Engineer: This site on an Actinomycetota bacterium nuclease mixes exposed rings with acidic and basic side chains, so an antibody Fv must cover greasy surface without stranding charges.

Target: MMTKASAGLLMPSESDSPFTTFTWTGAARRPLTTARLLELTGHTPDTVVEVVDLQHFFRNVAYRQPWHDRQQARDVRKFERLLRVIERHLTDVQVYRVGTVRIDAYLVGRCGNDLTGLQTVLIET

Starting Fv: VH: QVQLVESGGGVVQPGRSLRLSCASSGFDSSKYLAHWVRQPPGKGLEWVAFINLKGNVKYYSDSVKGRFTISRDNSKNTVYLQMNSLRAEDTALYYCARHLYSPFDPNERSYWGQGTLVTVSS VL: EIVLTQSPSSLSASVQDRVTITCRASQVVRFFLAWFQQKPGKAPKLLIYAAKYLQSGVPSRFRGSGSGTDFTLTISSLQPEDFATYYCQQYGSAPFTFGGGTKVDIK

Here is the predicted structure of the unmutated complex.
Amino acid sequence: MMTKASAGLLMPSESDSPFTTFTWTGAARRPLTTARLLELTGHTPDTVVEVVDLQHFFRNVAYRQPWHDRQQARDVRKFERLLRVIERHLTDVQVYRVGTVRIDAYLVGRCGNDLTGLQTVLIET
Amino acid sequence: QVQLVESGGGVVQPGRSLRLSCASSGFDSSKYLAHWVRQPPGKGLEWVAFINLKGNVKYYSDSVKGRFTISRDNSKNTVYLQMNSLRAEDTALYYCARHLYSPFDPNERSYWGQGTLVTVSS
Amino acid sequence: EIVLTQSPSSLSASVQDRVTITCRASQVVRFFLAWFQQKPGKAPKLLIYAAKYLQSGVPSRFRGSGSGTDFTLTISSLQPEDFATYYCQQYGSAPFTFGGGTKVDIK
């Protein structure tokens, strides 16, 4: 479901990046802490993590804005669909922004006993 | 460091023209949306004009439409407001405001200049 | 054109008071609403964007809430530096109108 909705879609930043899906089987049985997220993703324990909500992450790409050009307006529909798929299938979604300049962004939600979601990369200088 | 400097204000007679400039430094101007916002002395803020990153989308308040033109030259890090057929009600302090277009910055940055005063009087 | 009606137009408050300012839009703007603070002789300063997110460097005593047409700026414990005029601005639809302002004065 999320794999289809994100296929071919690039998250814009200073360098556009695709989405990939992940599942951490059984990981929802314990609370997800920043430390636990860094372990699951293979980042060092002292890596900077910023937590934002799903609306903040998608605020400029999943909603039609008066200043969008034609390409941006077409992409809004794809991001709206992706957002709806995420909201339909996951609960308690949080976005973990790991690192600085090169940011690994993890959109993590709960599906039963599993943590699952999407990963992309943001370049923000 | 980030800096916005408006210039081009002054005292002019009704019907005349002025060109305001908003020069920026310390950031990549091409990544920032731009607005002109004015404030008549002792009054509230009034949005005037908008230009997007490429300059191909522009909006104007009804009070200035047809008389004012916003433009930008990203190679010079400058945004302009051409004000034609000036009226007494255009008297105000004119601010240039720049707004980072996310998704490049999750902490939506906003910068304002000090303003340049335009006085239209006979 | 979307009209933003701020309430109250002015208020008097003491340091440590909880202050609530409202902004009502004549049409739906979803969450595309910003709050600005302006002190006399100074340019406006962005406090809140997208209805509820604090701009970098803004104290956590400021809180934005609401969506659609009804929005609120709350200052949980007013400080001496918070005496200013506050404006909402919508950016969901051009023209990008401002509210009329709310002046917060010392009681």

Analyst: The structures and binding effects are computed, not measured, and may be mistaken. H: and L: mark the binder's heavy and light chains, and target residues have no prefix. Numbering is sequential along each chain. The parent sequence is the best design so far.

Engineer: Describe binding with H:aspartate 105 to serine, L:glycine 92 to alanine and L:phenylalanine 96 to leucine. The aspartate's backbone hydrogen-bonds to Arg59, the glycine grazes Pro66, and the phenylalanine covers Pro66 and Trp67.

Analyst: Predicted binding is tighter, making this the parent sequence. H:Ser105 keeps the bond, while the other two touch lightly. Removing a negative charge near Glu124 may help.

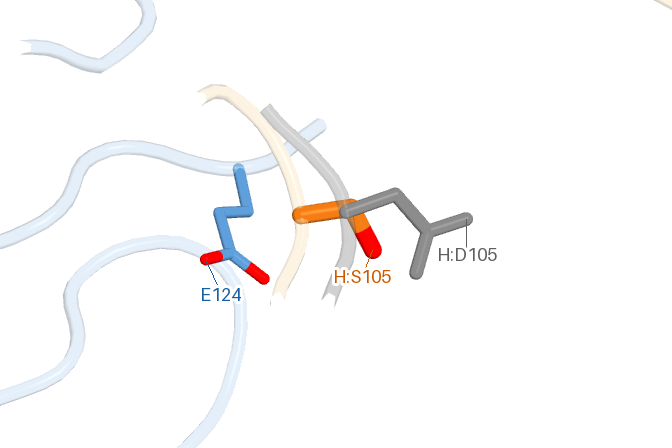
H:aspartate 105 to serine near Glu124, with the old side chain gray, the new orange and target residues blue. The close-ups each come from a single predicted structure, whose polar contacts are dashed; the discussion ignores those that don't recur across predictions.

Engineer: Is it stickier with H:phenylalanine 50 to arginine, H:valine 57 to aspartate and H:serine 102 to threonine? The first two flank Trp67, and the serine's backbone bonds to Asn60.

Analyst: No, it is predicted to be less sticky. All three contacts fade, and H:Lys54 loses its Asp69 salt bridge. Charges probably suit the Trp67 patch poorly.

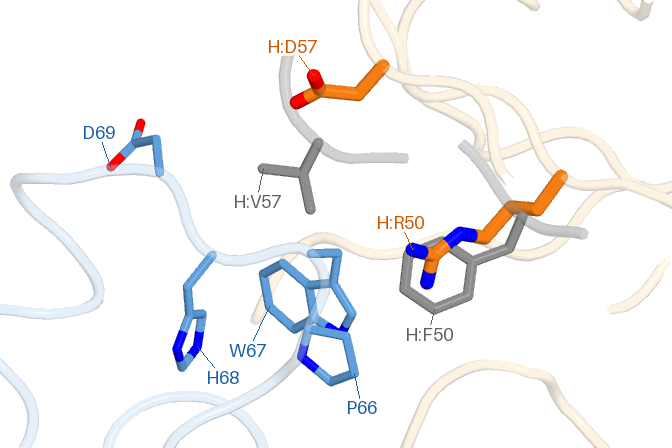
H:phenylalanine 50 to arginine and H:valine 57 to aspartate, near Trp67 and Asp69.

Engineer: Do H:leucine 33 to isoleucine, H:asparagine 56 to lysine and H:glutamate 108 to isoleucine outperform the parent sequence? The originals meet Trp67, Asp69 and Arg59, respectively.

Analyst: No, the design is predicted to underperform. H:Ile33 still meets Trp67, but salt bridges to Arg59, Asp69 and Glu14 disappear, a likely cost.

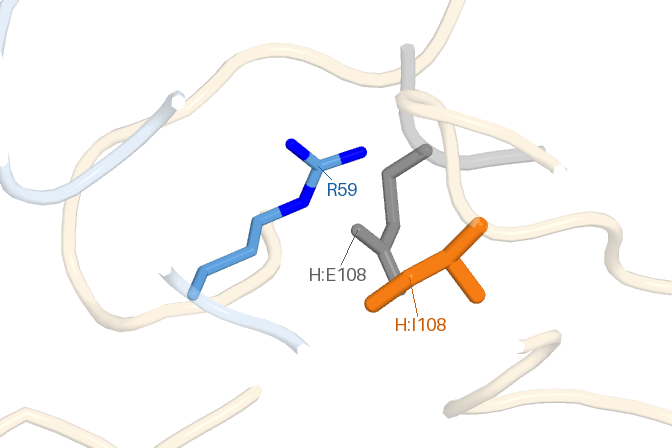
H:glutamate 108 to isoleucine, near Arg59.

Engineer: Describe H:serine 102 to glycine, H:serine 105 to glycine and H:glutamate 108 to proline. These positions hold Asn60 and Arg59.

Analyst: Modelled binding is weaker. Two backbone hydrogen bonds and the Arg59 salt bridge go, and the glycines may loosen the loop.

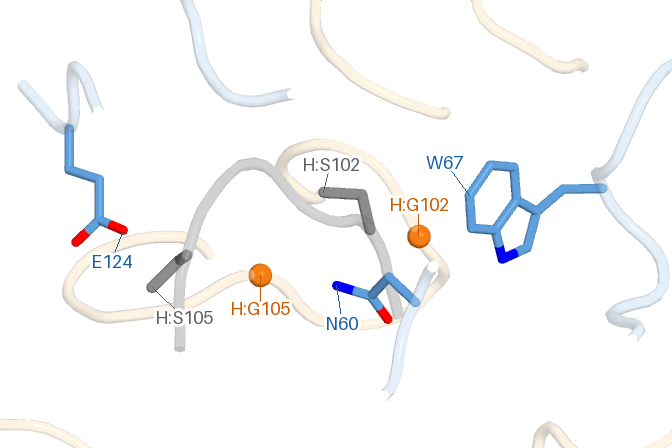
H:serines 102 and 105 to glycine, near Asn60, Trp67 and Glu124.

Engineer: Is it stickier with H:serine 102 to arginine, H:serine 105 to aspartate and L:tyrosine 53 to phenylalanine? The serines bond to Asn60 and Arg59, the tyrosine to Asp53 and Gln55.

Analyst: No, far less sticky, as modelled. H:Arg102 pairs with Glu14, but losing the tyrosine's bonds and placing H:Asp105 beside acidic Glu124 probably outweigh that.

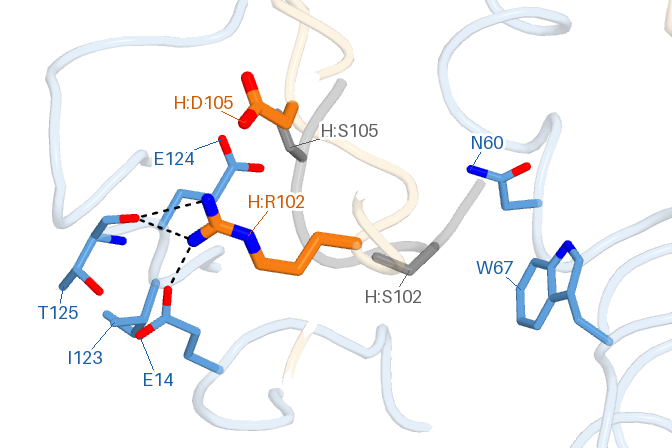
H:serine 102 to arginine and H:serine 105 to aspartate, near Glu14 and Glu124.

Engineer: Do H:histidine 99 to methionine, H:asparagine 107 to histidine and L:serine 93 to alanine outperform the parent sequence? The first lacks a lasting contact, and the others brush Arg59 and Pro66.

Analyst: Yes, in the prediction, and all three carry forward. H:His107 grazes Glu50 and L:Tyr91 settles against Trp67, but the contacts offer no clear explanation.

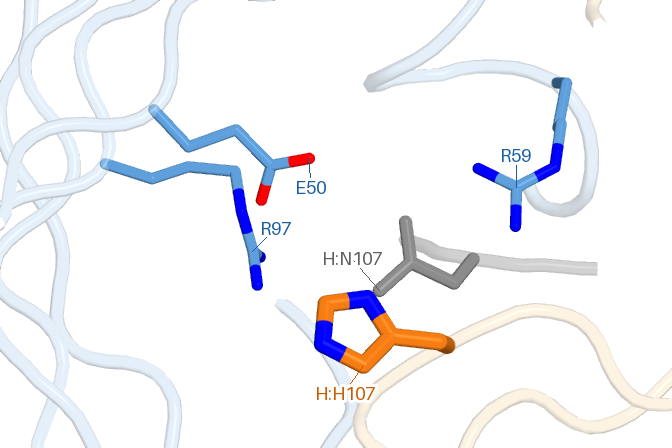
H:asparagine 107 to histidine, near Glu50, Arg59 and Arg97.

Engineer: Describe H:phenylalanine 50 to tyrosine, H:asparagine 56 to lysine and H:tyrosine 101 to isoleucine. Both rings meet Trp67, one also covering Pro66 and the other Asn60. The asparagine bonds to Asp69.

Analyst: It is expected to bind more weakly. H:Tyr50 gains a bond to Trp67's backbone, but those Pro66 and Asn60 contacts and two polar links to Asp69 vanish, probably costing more.

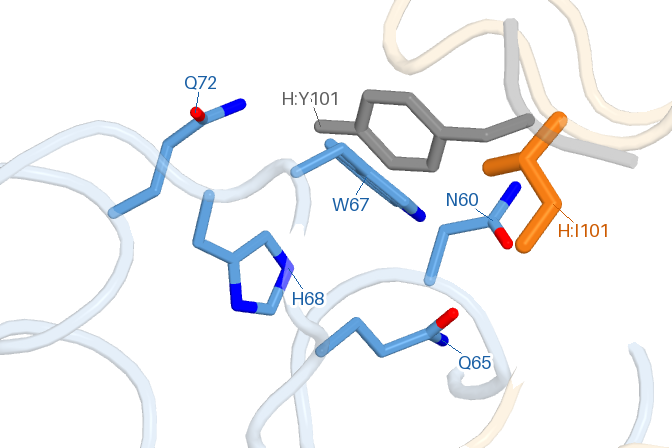
H:tyrosine 101 to isoleucine, near Asn60 and Trp67.

Engineer: Is it stickier with H:leucine 33 to threonine, H:phenylalanine 50 to leucine and H:serine 102 to tyrosine? The first two press on Trp67, and the serine now skims Asn60.

Analyst: No, computed stickiness falls. H:Thr33 and H:Tyr102 only brush Trp67, and H:Leu50 misses Pro66, suggesting a looser fit.

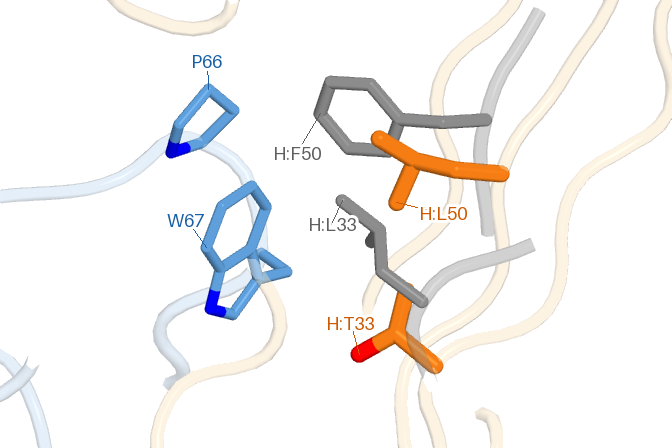
H:phenylalanine 50 to leucine and H:leucine 33 to threonine, near Pro66 and Trp67.

Engineer: Do H:leucine 53 to proline, H:phenylalanine 104 to histidine and H:arginine 109 to lysine outperform the parent sequence? Only the phenylalanine has steady partners, Ser13 and Glu14.

Analyst: Yes, this design is predicted to outperform and replaces it. H:His104 rests against Ser13, Leu122 and Glu124, hydrogen-bonding to the last. A polar ring plausibly suits that acid, though its effect is not isolated.

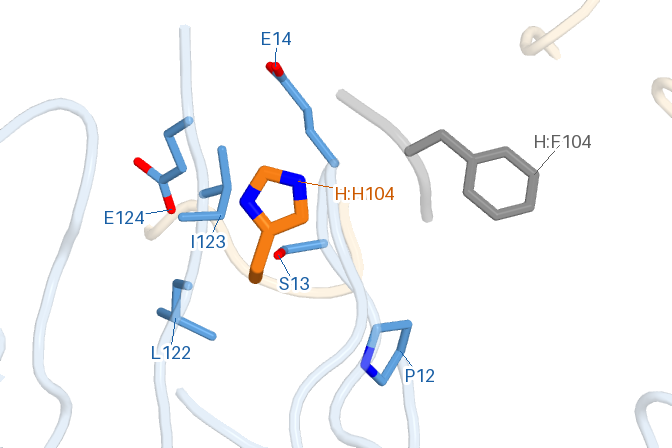
H:phenylalanine 104 to histidine near Ser13 and Glu124, with the old binder overlaid on the new pose.

Engineer: Describe H:phenylalanine 50 to threonine, H:proline 106 to arginine and H:glutamate 108 to alanine. The ring covers Pro66 and Trp67, the proline meets Glu50 and Arg97, and the glutamate holds Arg59 and Asn60.

Analyst: Predicted binding is far weaker. H:Arg106 pairs with Glu50 but may repel Arg97, while the other two positions disengage.

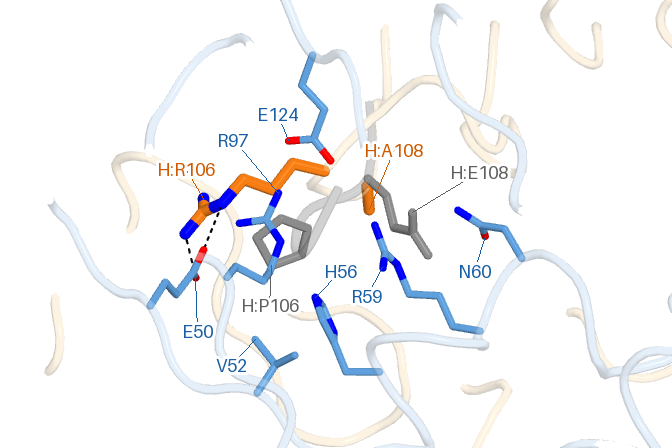
H:proline 106 to arginine and H:glutamate 108 to alanine, near Glu50, Arg59 and Arg97.

Engineer: Is it stickier with H:histidine 104 to phenylalanine, L:lysine 52 to serine and L:leucine 96 to phenylalanine? The histidine bonds to Glu124, and the others graze Asp53 and Pro66.

Analyst: No, it is modelled as far less sticky. L:Phe96 covers Pro66, but H:Phe104 leaves Glu124, L:Ser52 loses touch, and bonds to Trp67 and Asp69 break. These polar losses probably matter.

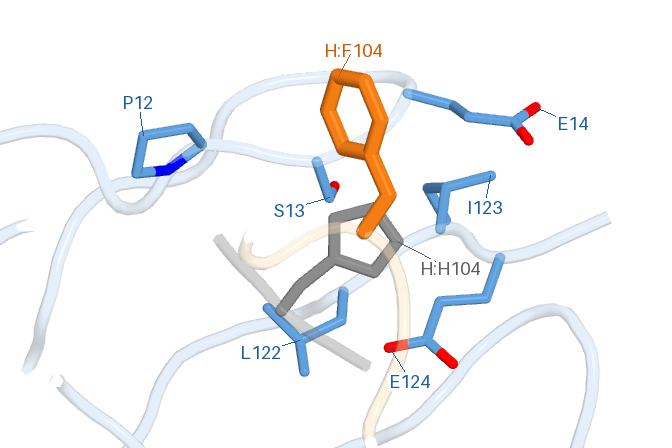
H:histidine 104 to phenylalanine, near Pro12, Ser13 and Glu124.

Engineer: Do H:tyrosine 59 to histidine, H:histidine 104 to phenylalanine and L:lysine 52 to arginine outperform the parent sequence? The originals respectively brush Pro66, bond to Glu124 and skim Asp53.

Analyst: No, they underperform in the prediction, despite L:Arg52 pairing with Asp53. H:Phe104 keeps the packing without the Glu124 bond, suggesting that bond is useful.

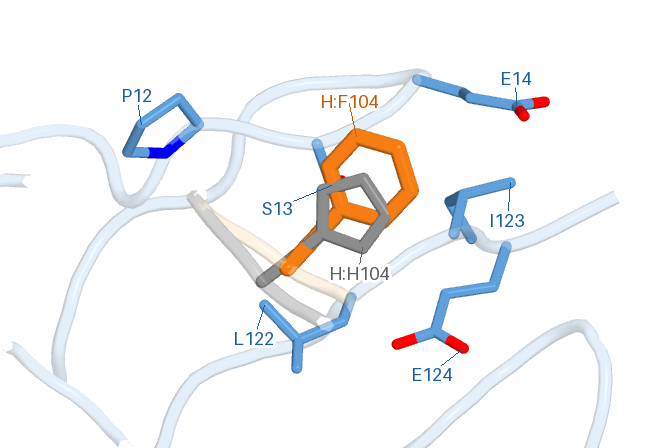
H:histidine 104 to phenylalanine, near Leu122 and Glu124.

Engineer: Describe H:histidine 104 to phenylalanine, L:lysine 52 to serine and L:alanine 92 to glycine. The histidine holds Glu124, while the others lightly touch Asp53 and Pro66.

Analyst: Computed binding is far weaker. New backbone bonds form, but apparently cannot replace those lost from H:His104 to Glu124, H:Asn56 to Asp69 and L:Tyr53 to His56.

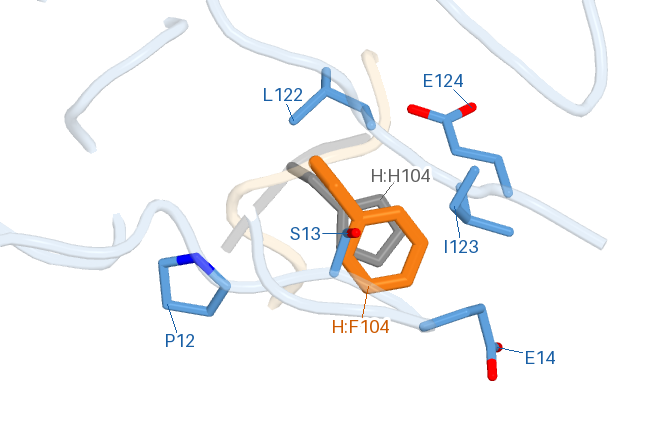
H:histidine 104 to phenylalanine, near Glu14 and Glu124.

Engineer: Is it stickier with H:phenylalanine 50 to tryptophan, H:serine 102 to glutamine and L:alanine 50 to tryptophan? These respectively cover Trp67, bond to Asn60 and graze Arg59.

Analyst: No, predicted stickiness drops sharply. L:Trp50 adds packing on His56, Arg59 and Tyr63, yet bonds to Asn60, Trp67 and Asp69 go. Extra bulk may unseat them.

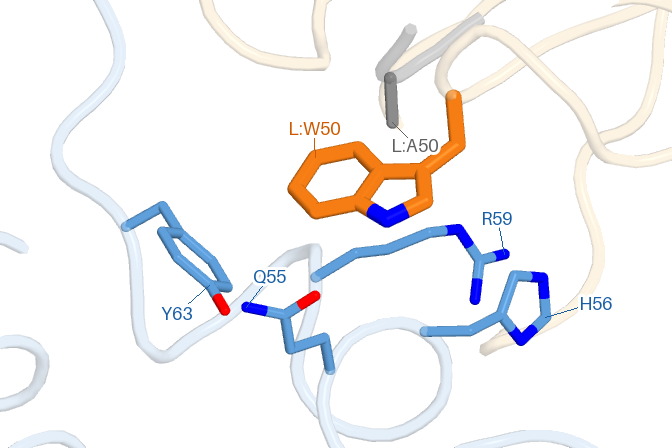
L:alanine 50 to tryptophan, near His56, Arg59 and Tyr63.

Engineer: Do H:tyrosine 101 to serine, L:phenylalanine 32 to tyrosine and L:tyrosine 49 to serine outperform the parent sequence? The first meets Asn60 and Trp67, the second Tyr63 and Gln65, the third His56 and Arg59.

Analyst: No, they are predicted to fall far short. L:Tyr32 adds bonds to Arg59 and Gln65, but the serines probably surrender too much packing.

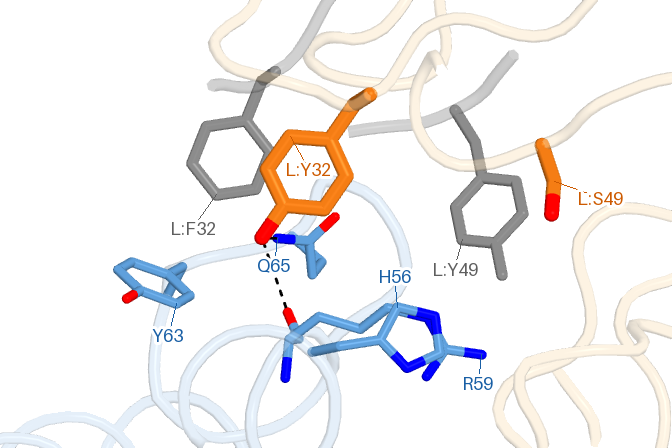
L:phenylalanine 32 to tyrosine and L:tyrosine 49 to serine, near His56, Arg59 and Gln65.

Engineer: Describe H:leucine 33 to aspartate, H:valine 57 to asparagine and H:histidine 104 to phenylalanine. The first two flank Trp67, and the histidine holds Glu124.

Analyst: Modelled binding is far weaker. The pose shifts, H:Asp33 disengages and H:Phe104 lands on Gln72. Polar replacements may undo the greasy seat for Trp67, although H:Asn57 bonds to its backbone.

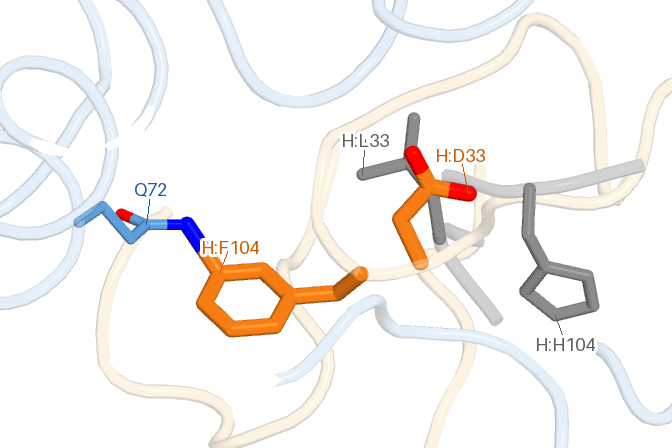
H:histidine 104 to phenylalanine and H:leucine 33 to aspartate, with Gln72 and the old binder overlaid on the new pose.

Engineer: Is it stickier with H:phenylalanine 50 to glycine, H:asparagine 56 to threonine and L:phenylalanine 31 to tyrosine? The first covers Pro66 and Trp67, the second bonds to Asp69, and the third spans Gln55, Arg59 and Tyr63.

Analyst: No, it is expected to be less sticky, probably because both heavy-chain positions let go and L:Tyr31 merely brushes Gln55.

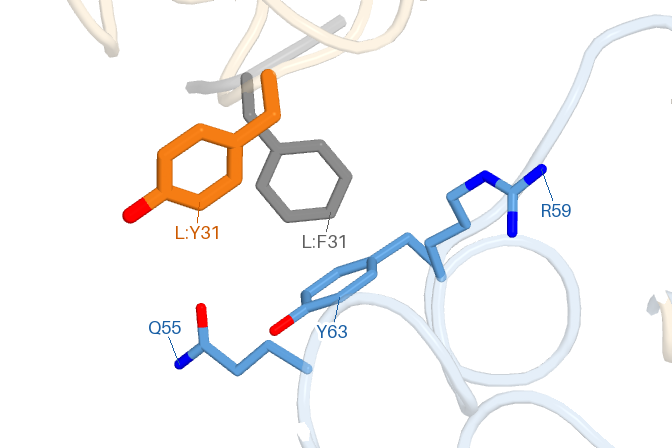
L:phenylalanine 31 to tyrosine, near Gln55, Arg59 and Tyr63.

Engineer: Which design comes out best?

Analyst: The ninth, which also carries the first and sixth designs' substitutions, is predicted to bind far better than the start, with a confidently modelled interface.

Final Fv: VH: QVQLVESGGGVVQPGRSLRLSCASSGFDSSKYLAHWVRQPPGKGLEWVAFINPKGNVKYYSDSVKGRFTISRDNSKNTVYLQMNSLRAEDTALYYCARMLYSPHSPHEKSYWGQGTLVTVSS VL: EIVLTQSPSSLSASVQDRVTITCRASQVVRFFLAWFQQKPGKAPKLLIYAAKYLQSGVPSRFRGSGSGTDFTLTISSLQPEDFATYYCQQYAAAPLTFGGGTKVDIK

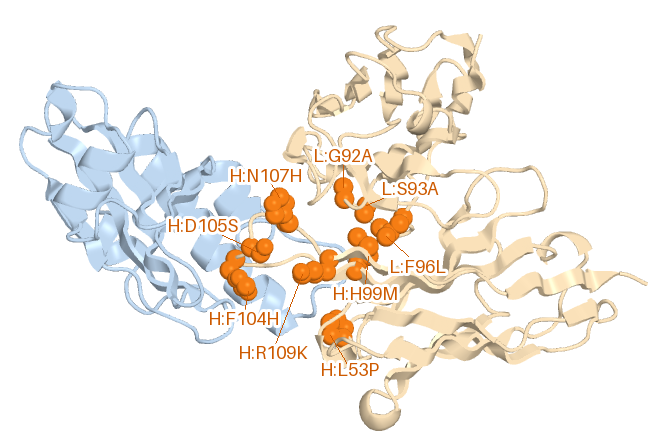
The final complex, with the target pale blue, the binder pale orange and substituted side chains as orange spheres.

Engineer: What does this target want from a binder?

Analyst: The predictions favor hydrophobic cover around Trp67 from H:Leu33, H:Phe50, H:Val57, H:Tyr101 and L:Tyr91. They favor polar partners for the target's charges: H:Lys54 and H:Asn56 for Asp69, H:His104 for Glu124, and H:Glu108 for Arg59. H:Ser102, H:Ser105 and H:Pro106 supply backbone bonds. L:Phe31 and L:Phe32 cover Tyr63, while L:Tyr49 and L:Tyr53 offer rings and hydroxyls around His56.

Substitutions come in threes here, so individual effects remain inferences. Still, the predictions disfavor charging or shrinking the side chains that cover Trp67, putting like charges beside Glu124 or Arg97, and adding bulk at the expense of hydrogen bonds.